Side-chain changes in a nanobody against an OmpA-like protein

The target was an OmpA-like domain-containing protein from Elusimicrobiota.

Target sequence, possibly a single domain: MKLRTFLLFLCSAALFACASSQKNDEDIPRPAKRDPVIDEQAKKNEKLYNQSEARMAKTLRLPAITYEFDSIRPPEYAYPFLDKVANVMKDKPSLHLIVEGHTDVLGTAEYNYWLGASRAAAMKAYLVSRGVNAERIRIHSYGKDRPLTLDNSSDGRRTNRRVEFSFTTRQWNSIY

Starting nanobody, numbered sequentially rather than by an antibody scheme: EVQLVESGGGLVQAGGSLRLSCVASGIDVRKRNLAWYRQPPGNERDWVATIDDDLIGYADSVKGRFTVSRDNAKNTLYLQMNSLEPEDTATYYCWDVRNDIWGQGTLVTVSS

Computed backbone of the complex, before any changes:
């Protein structure tokens, strides 16, 4: 039941691409161009990047996993979700996963950057143990810098303690 | 009620070592996210180290010199500080992240 529902979410990837077209282009930063031009592998990757940019990268946002406290290890309820993510990735080799760690406001910026990175790394480690190639999973931490809410109550802090997941077809194993 | 009590601070010469203790009551250190912070004179508190289950993190400024550990029988968190530098001079605090409870602190002074 949940696995079939999860697969249907993947079939709606085009819908998220359309929804994400709402990006505000008033403040679009100029894309950084990758230019050490002398590297033949970099040239191939630049060409593929330009094609993907012209065609609009397809990205599907998945449900976030929230944490009760400053724990690092995935909460127990996350494991069935992670198993589904792993199975989908094994079935569709073109998918890559972005895993982004977030924290609440308590503690310093350095601590929270480490905590978010550790949460994202723990999710990746589990997915790798389930058979997903590590190079298809990129992790990042925002620490406390990207809150979903500025509400400082216990409920607001719980909302911010999360790991976010996105599928994408963009390749990023790289040149470097 | 949760209490954290730090001890082991003192005056030490640069290059020396100290071990700080944080004795907990009202919580079980085995499963708790506990952190060491320090406050240099006239400055904000800085993160030093954290232990959560078997996962340990260190601030870049102390990696390789400081080691955090626990003694579950004594319900105590330790911070072993080696190769101390004058920049390590601070009041050191133990923090129970879940309850947002701090100890009273223990002063470490590193002389050159």
């Amino acid at each position: 039941m949940k696995l079939r529902t999860f697969l249907l979410f993947l079939c709606s990837a085009a819908l998220f691409a359309c929804a994400s077209s709402q990006k505000n282009d008033e403040d679009i930063p100029r894309p950084a161009k990758r230019d050490p031009v002398i590297d033949e592998q970099a040239k191939k990757n630049e060409k593929l990047y330009n094609q993907s940019e012209a065609r609009m990268a397809k990205t599907l946002r998945l449900p976030a996993i929230t944490y009760e406290f400053d724990s690092i290890r995935p909460p127990e309820y996350a494991y069935p979700f992670l198993d589904k993510v792993a199975n989908v990735m094994k079935d569709k080799p073109s998918l890559h996963l972005i895993v982004e760690g977030h924290t609440d406001v308590l503690g310093t910026a350095e601590y929270n950057y480490w905590l978010g990175a550790s949460r994202a790394a723990a999710m990746k480690a589990y997915l790798v143990s389930r058979g997903v190639n590590a190079e298809r999973i990129r992790i990042h931490s925002y620490g406390k810098d990207r809150p979903l809410t500025l509400d400082n109550s216990s409920d607001g802090r719980r909302t911010n303690r999360r790991v976010e997941f996105s599928f994408t077809t963009r390749q990023w194993n790289s040149i470097y | 009620e949760v209490q954290l009590v730090e001890s082991g601070g003192g005056l030490v010469q640069a290059g020396g070592s100290l071990r700080l203790s944080c004795v907990a009551s009202g919580i079980d250190v085995r499963k708790r996210n506990l952190a060491w912070y320090r406050q240099p004179p006239g400055n904000e508190r800085d993160w030093v180290a954290t232990i959560d289950d078997d996962l340990i993190g260190y601030a870049d400024s102390v990696k390789g010199r400081f080691t955090v550990s626990r003694d579950n029988a004594k319900n105590t968190l330790y911070l072993q500080m080696n190769s101390l530098e004058p920049e390590d001079t601070a009041t050191y605090y133990c923090w129970d992240v879940r309850n947002d409870i701090w100890g009273q602190g223990t002063l470490v002074t590193v002389s050159s």

All structures were computed, and every effect on binding was judged from how a prediction model rated the interface, not from measurement.

1. The first candidate, R98Y in the nanobody's CDR3, scored far below the starting design, which remained the baseline. Arginine had rested against target F69, whereas tyrosine gave no reliable binding pose. A rigid ring may have been unable to fit where the flexible arginine lay.

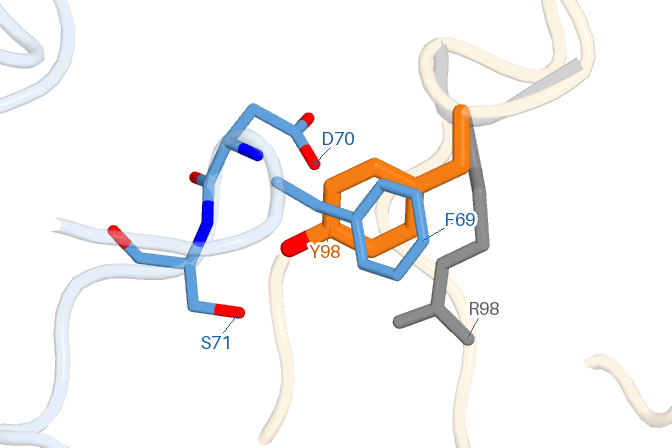
R98Y overlaid on the baseline pose near target F69, D70 and S71, with the old side chain gray, the new one orange and target residues blue. Dashes in these pictures mark polar contacts in a single prediction; the text counts only contacts that most of the models share.

2. L55V/D100N scored above the baseline and replaced it. In CDR2, valine kept leucine's contact with target I72 and added W114, suggesting a better fit between these hydrophobic side chains. In CDR3, aspartate had only grazed target L106, and asparagine made no consistent contact. This candidate could not separate the two changes.

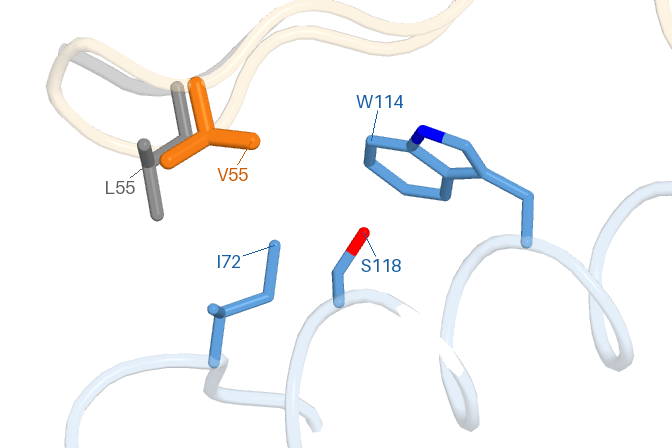
L55V beside target I72, W114 and S118.

3. With D52Y in CDR2, the design scored above the baseline, and the change was carried forward. Aspartate's hydrogen bond to the target I72 backbone gave way to tyrosine packing against S71 and I72. Binder D53 also settled against target R73, although binder N33 lost its bond to the target D70 backbone. The broader packing probably outweighed the lost bonds.

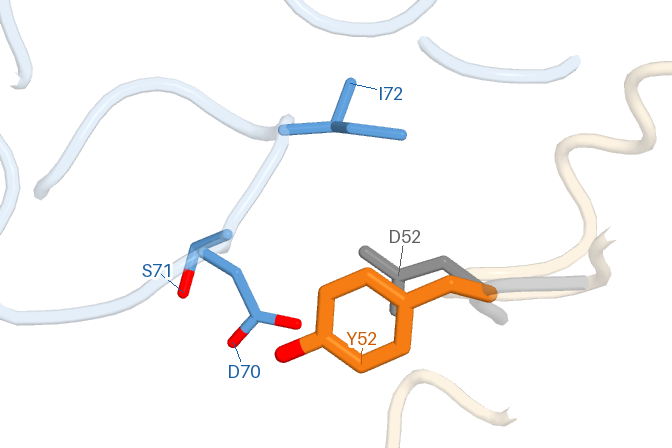
D52Y near target D70, S71 and I72, with the previous binder overlaid on the new pose.

4. D53P scored below the baseline. Aspartate had lain against target R73 and formed a salt bridge with it, while proline had no stable contact. New hydrogen bonds from binder Y37 and Y52 apparently did not compensate, and binder N33 lost one to target Y111.

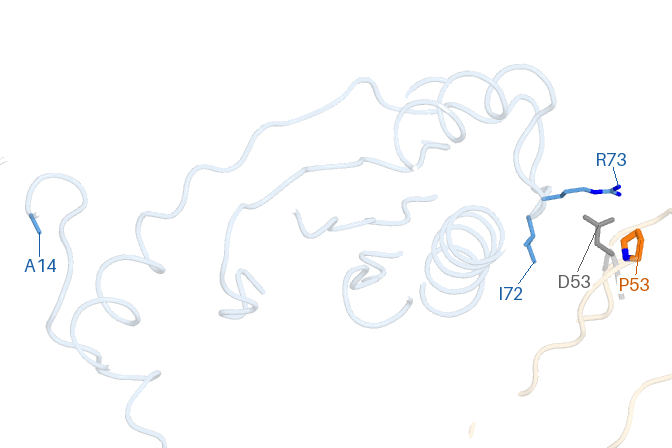
D53P with target A14, I72 and R73.

5. D54Y came out about level with the baseline and was not kept. Both side chains only brushed target R73, with tyrosine also skimming A122. Binder R98 gained a salt bridge to target D70 while binder D53 lost its packing against target R73, so the effects may have cancelled.

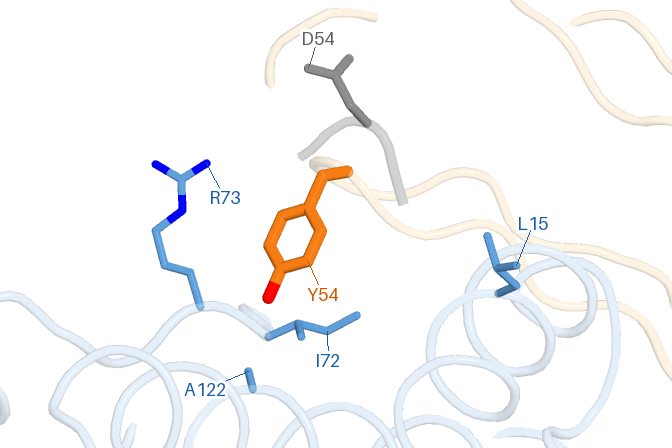
D54Y among target L15, I72, R73 and A122.

6. The CDR3 change V97I scored above the baseline and was adopted. Valine had sat against the charged target D70; the larger isoleucine lay against Y111, plausibly a better partner for a hydrocarbon side chain. Binder Y52 gained packing with target W114 and a hydrogen bond to the S71 backbone. Binder N33 recovered its bond to the target D70 backbone, but lost its packing there and its bond to Y111.

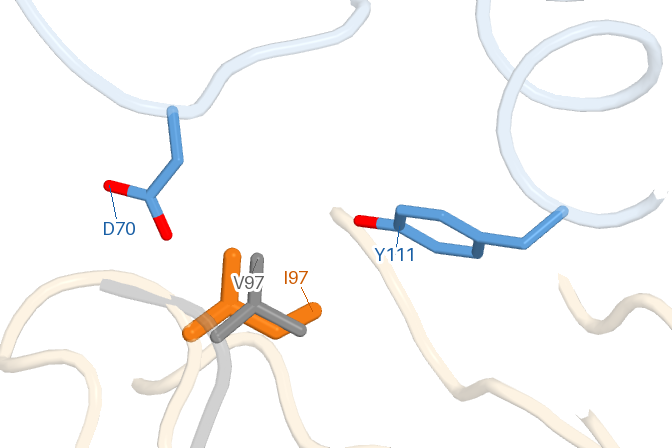
V97I beside target D70 and Y111.

7. N33Q, in CDR1, scored far below the baseline. Asparagine had hydrogen-bonded to both the backbone and side chain of target D70, and with glutamine the nanobody could not be placed with confidence. Since the amide was retained, the extra methylene probably spoiled a closely spaced polar fit.

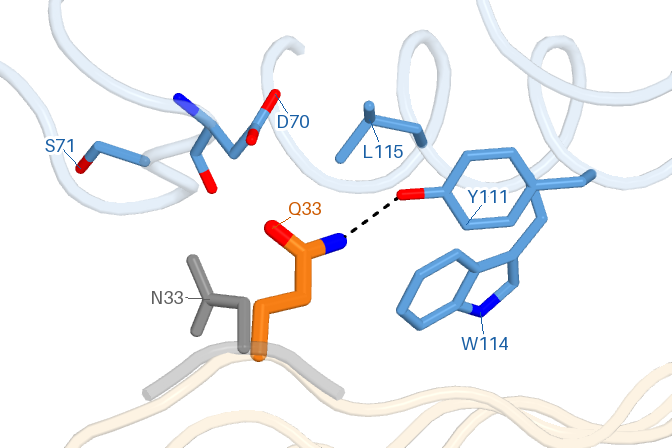
N33Q with target D70, S71, Y111, W114 and L115.

8. The N100E candidate scored below the baseline, in which asparagine had by now come to rest against target L106. Glutamate hardly touched that leucine. Binder W95 also lost its packing with target L106 and Y111, and binder N33 its bond to the target D70 backbone, suggesting that the longer acid disturbed the surrounding interface.

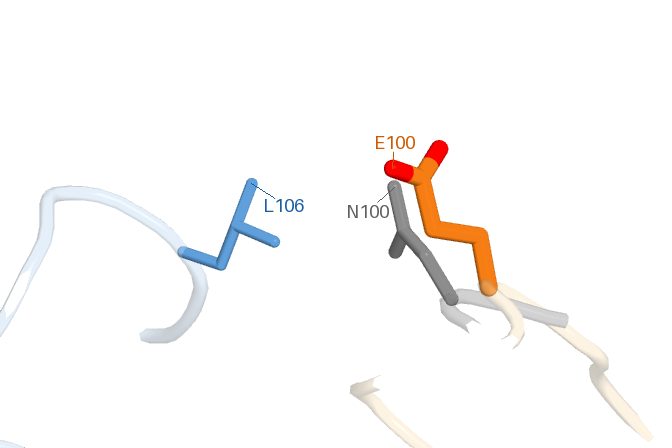
N100E next to target L106.

9. Changed together, N33L/Y52L scored far below the baseline and yielded no dependable pose. Leucine could not supply asparagine's hydrogen bonds to target D70. Tyrosine had spread across target D70, S71, I72, W114 and L115, bonding to R119 and the S71 backbone. Either loss could have been responsible.

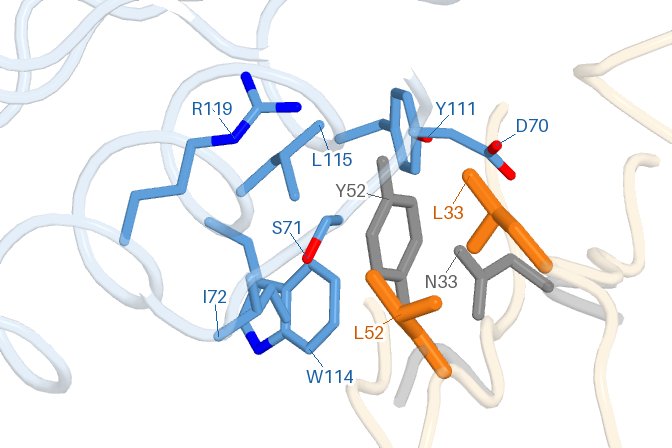
N33L/Y52L overlaid on the baseline pose near target D70, S71, I72, W114 and R119.

10. R30S scored about the same as the baseline and was set aside. Neither side chain at this CDR1 position engaged the target consistently, which probably explained why removing the charge mattered so little.

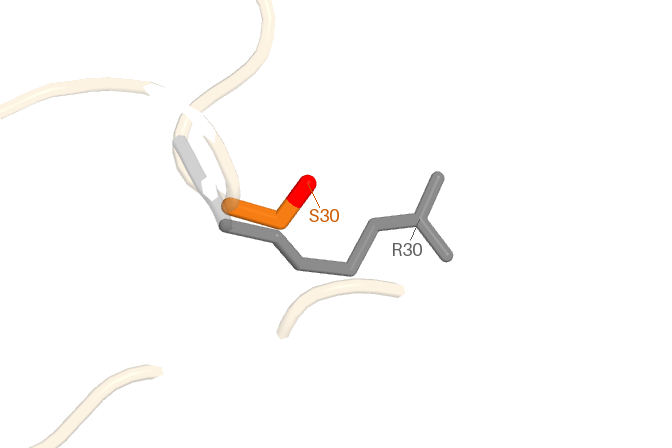
R30S, with no target residue near enough to draw.

11. Restoring the original aspartate with N100D left the design roughly even with the baseline, so asparagine stayed. Packing against target L106 dwindled to a glancing contact. Negative charge was evidently tolerated here, pointing to length as glutamate's problem. The result also suggested that L55V had driven the gain in candidate 2, although the surrounding sequence had since changed.

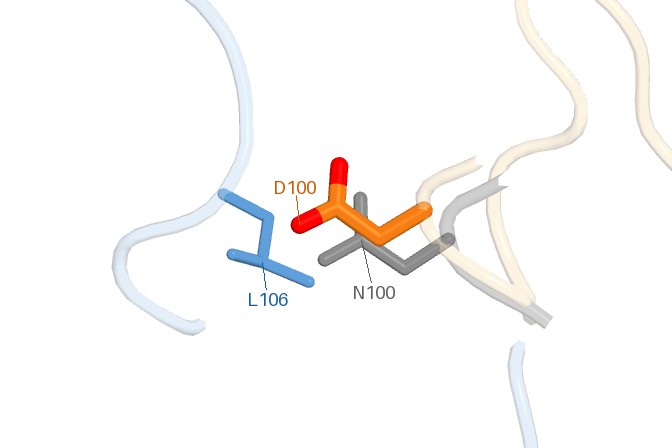
N100D next to target L106.

12. N33F scored below the baseline. The hydrogen bonds to target D70 disappeared, and the nanobody adopted a different pose, with phenylalanine against target P63, I65, Y77 and F81. The ring presumably did not suit the original polar site, and its new hydrophobic contacts did not make up the difference.

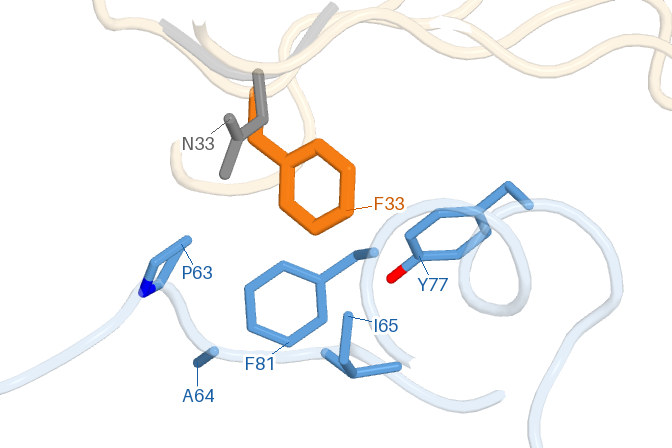
N33F near target P63, I65, Y77 and F81, with the previous binder overlaid on the new pose.

13. With N100L, the candidate scored far below the baseline. Asparagine had leaned on target L106, seemingly a natural partner for leucine, yet no trustworthy pose emerged. The contacts did not explain so large a drop, though the series at this position suggested a preference for short, polar side chains.

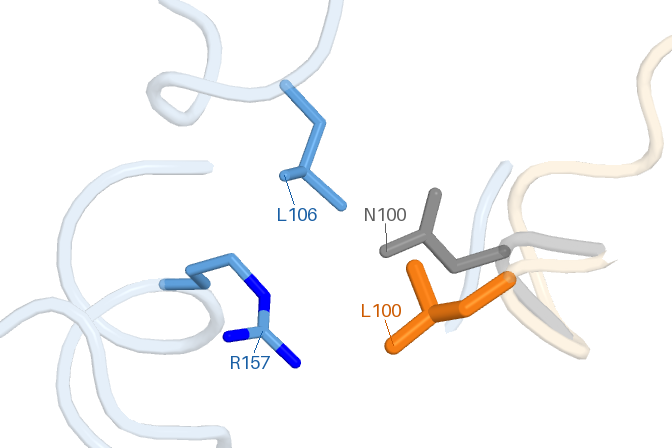
N100L overlaid on the baseline pose near target L106 and R157.

14. The CDR2 pair I56E/G57K scored far below the baseline. Both original residues had only skimmed target W114, and the changed nanobody had no well-defined placement. Added charge and bulk beside that ring, or distortion of CDR2 itself, could have been the cause; neither change was tested alone.

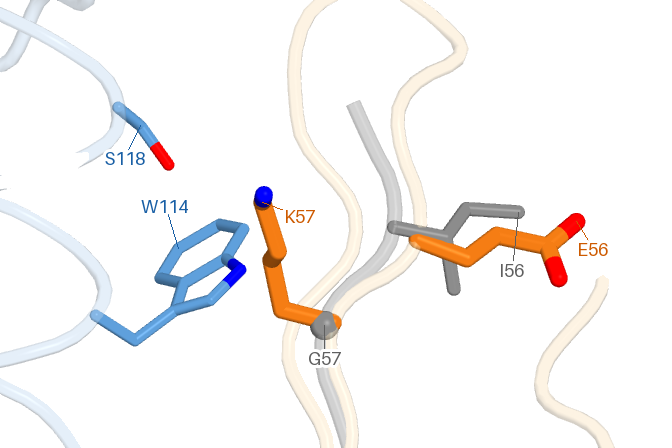
I56E/G57K overlaid on the baseline pose near target W114 and S118.

15. W95T in CDR3 scored far below the baseline. Tryptophan had covered target L106, G107 and Y111, whereas threonine held no lasting contact. The pose shifted, separating binder Y37 from target T108 and breaking the bond from binder N33 to the target D70 backbone. Binder R98 found target L106 and a salt bridge with D104, but also approached the like-charged R157. The broad indole had probably anchored the original orientation.

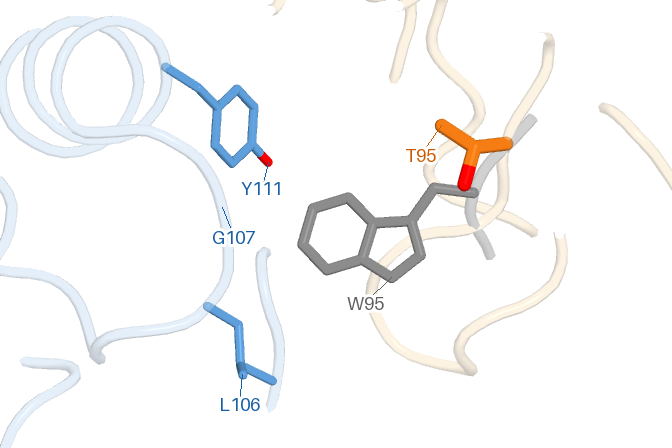
W95T beside target L106, G107 and Y111.

16. V55T scored below the baseline, although threonine met the same target residues as valine, I72 and W114. The contacts alone therefore gave no explanation. Because the two side chains are similar in shape, the likely cost was a hydroxyl replacing a methyl in hydrophobic surroundings.

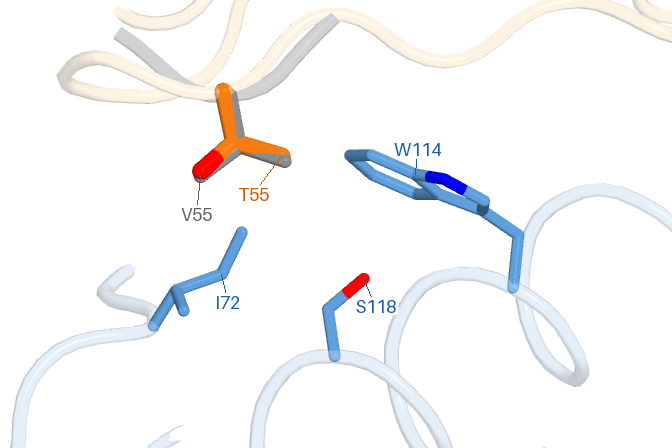
V55T beside target I72, W114 and S118.

17. The charge reversal D53K scored far below the baseline. Aspartate had nestled against target S71 and I72, with hydrogen bonds to S71 and the backbone of I72 and R73, while its own backbone bonded to R73. Lysine left the pose uncertain, plausibly because its side chain could not accept hydrogen bonds and brought positive charge toward target R73.

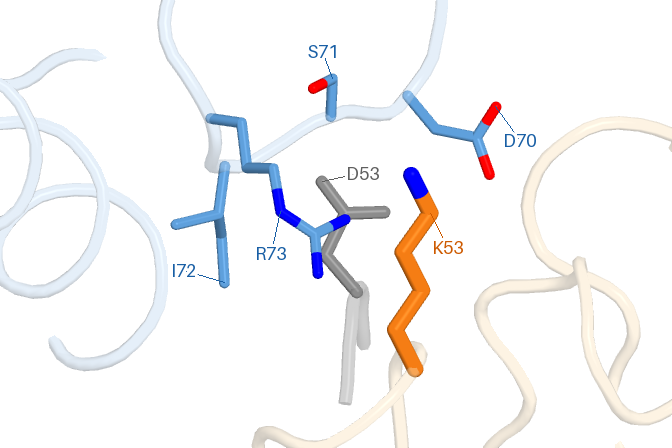
D53K overlaid on the baseline pose near target D70, S71, I72 and R73.

The best design was candidate 6, carrying D52Y/L55V/V97I/D100N. It scored far above the starting nanobody, and its interface was predicted with moderate confidence.

Final sequence: EVQLVESGGGLVQAGGSLRLSCVASGIDVRKRNLAWYRQPPGNERDWVATIYDDVIGYADSVKGRFTVSRDNAKNTLYLQMNSLEPEDTATYYCWDIRNNIWGQGTLVTVSS

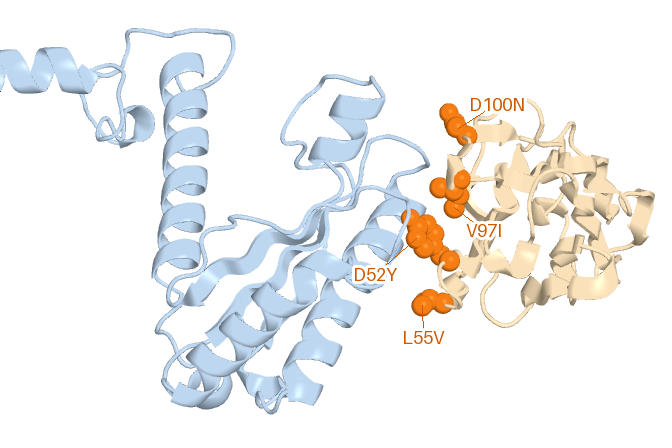
The final complex, with the target pale blue, the binder pale orange and side chains that differ from the start as orange spheres.

Along the target loop from D70 to R73, the predictions favored closely fitted polar partners: binder N33 and R98 for target D70, and acidic binder D53 near target S71 and R73. Binder D54 also formed a salt bridge with that arginine, though its position had earlier tolerated tyrosine. Between the loop and the target helix bearing W114, they favored an aromatic Y52 and a compact, nonpolar V55 on the binder.

Against target L106, Y111 and W114, the modelled interface relied on hydrophobic packing, with a large ring at binder position 95 and isoleucine preferred to valine at 97. Binder W47 and T50 also lay against the helix, Y37 held target T108, and the backbone of binder D60 bonded to target E110, but these were never varied. Binder position 100 did best with asparagine or aspartate.

The predictions argued against enlarging binder N33, shrinking W95, or placing proline or lysine at 53, a hydroxyl at 55, charges at 56 and 57 together, tyrosine at 98, or glutamate or leucine at 100.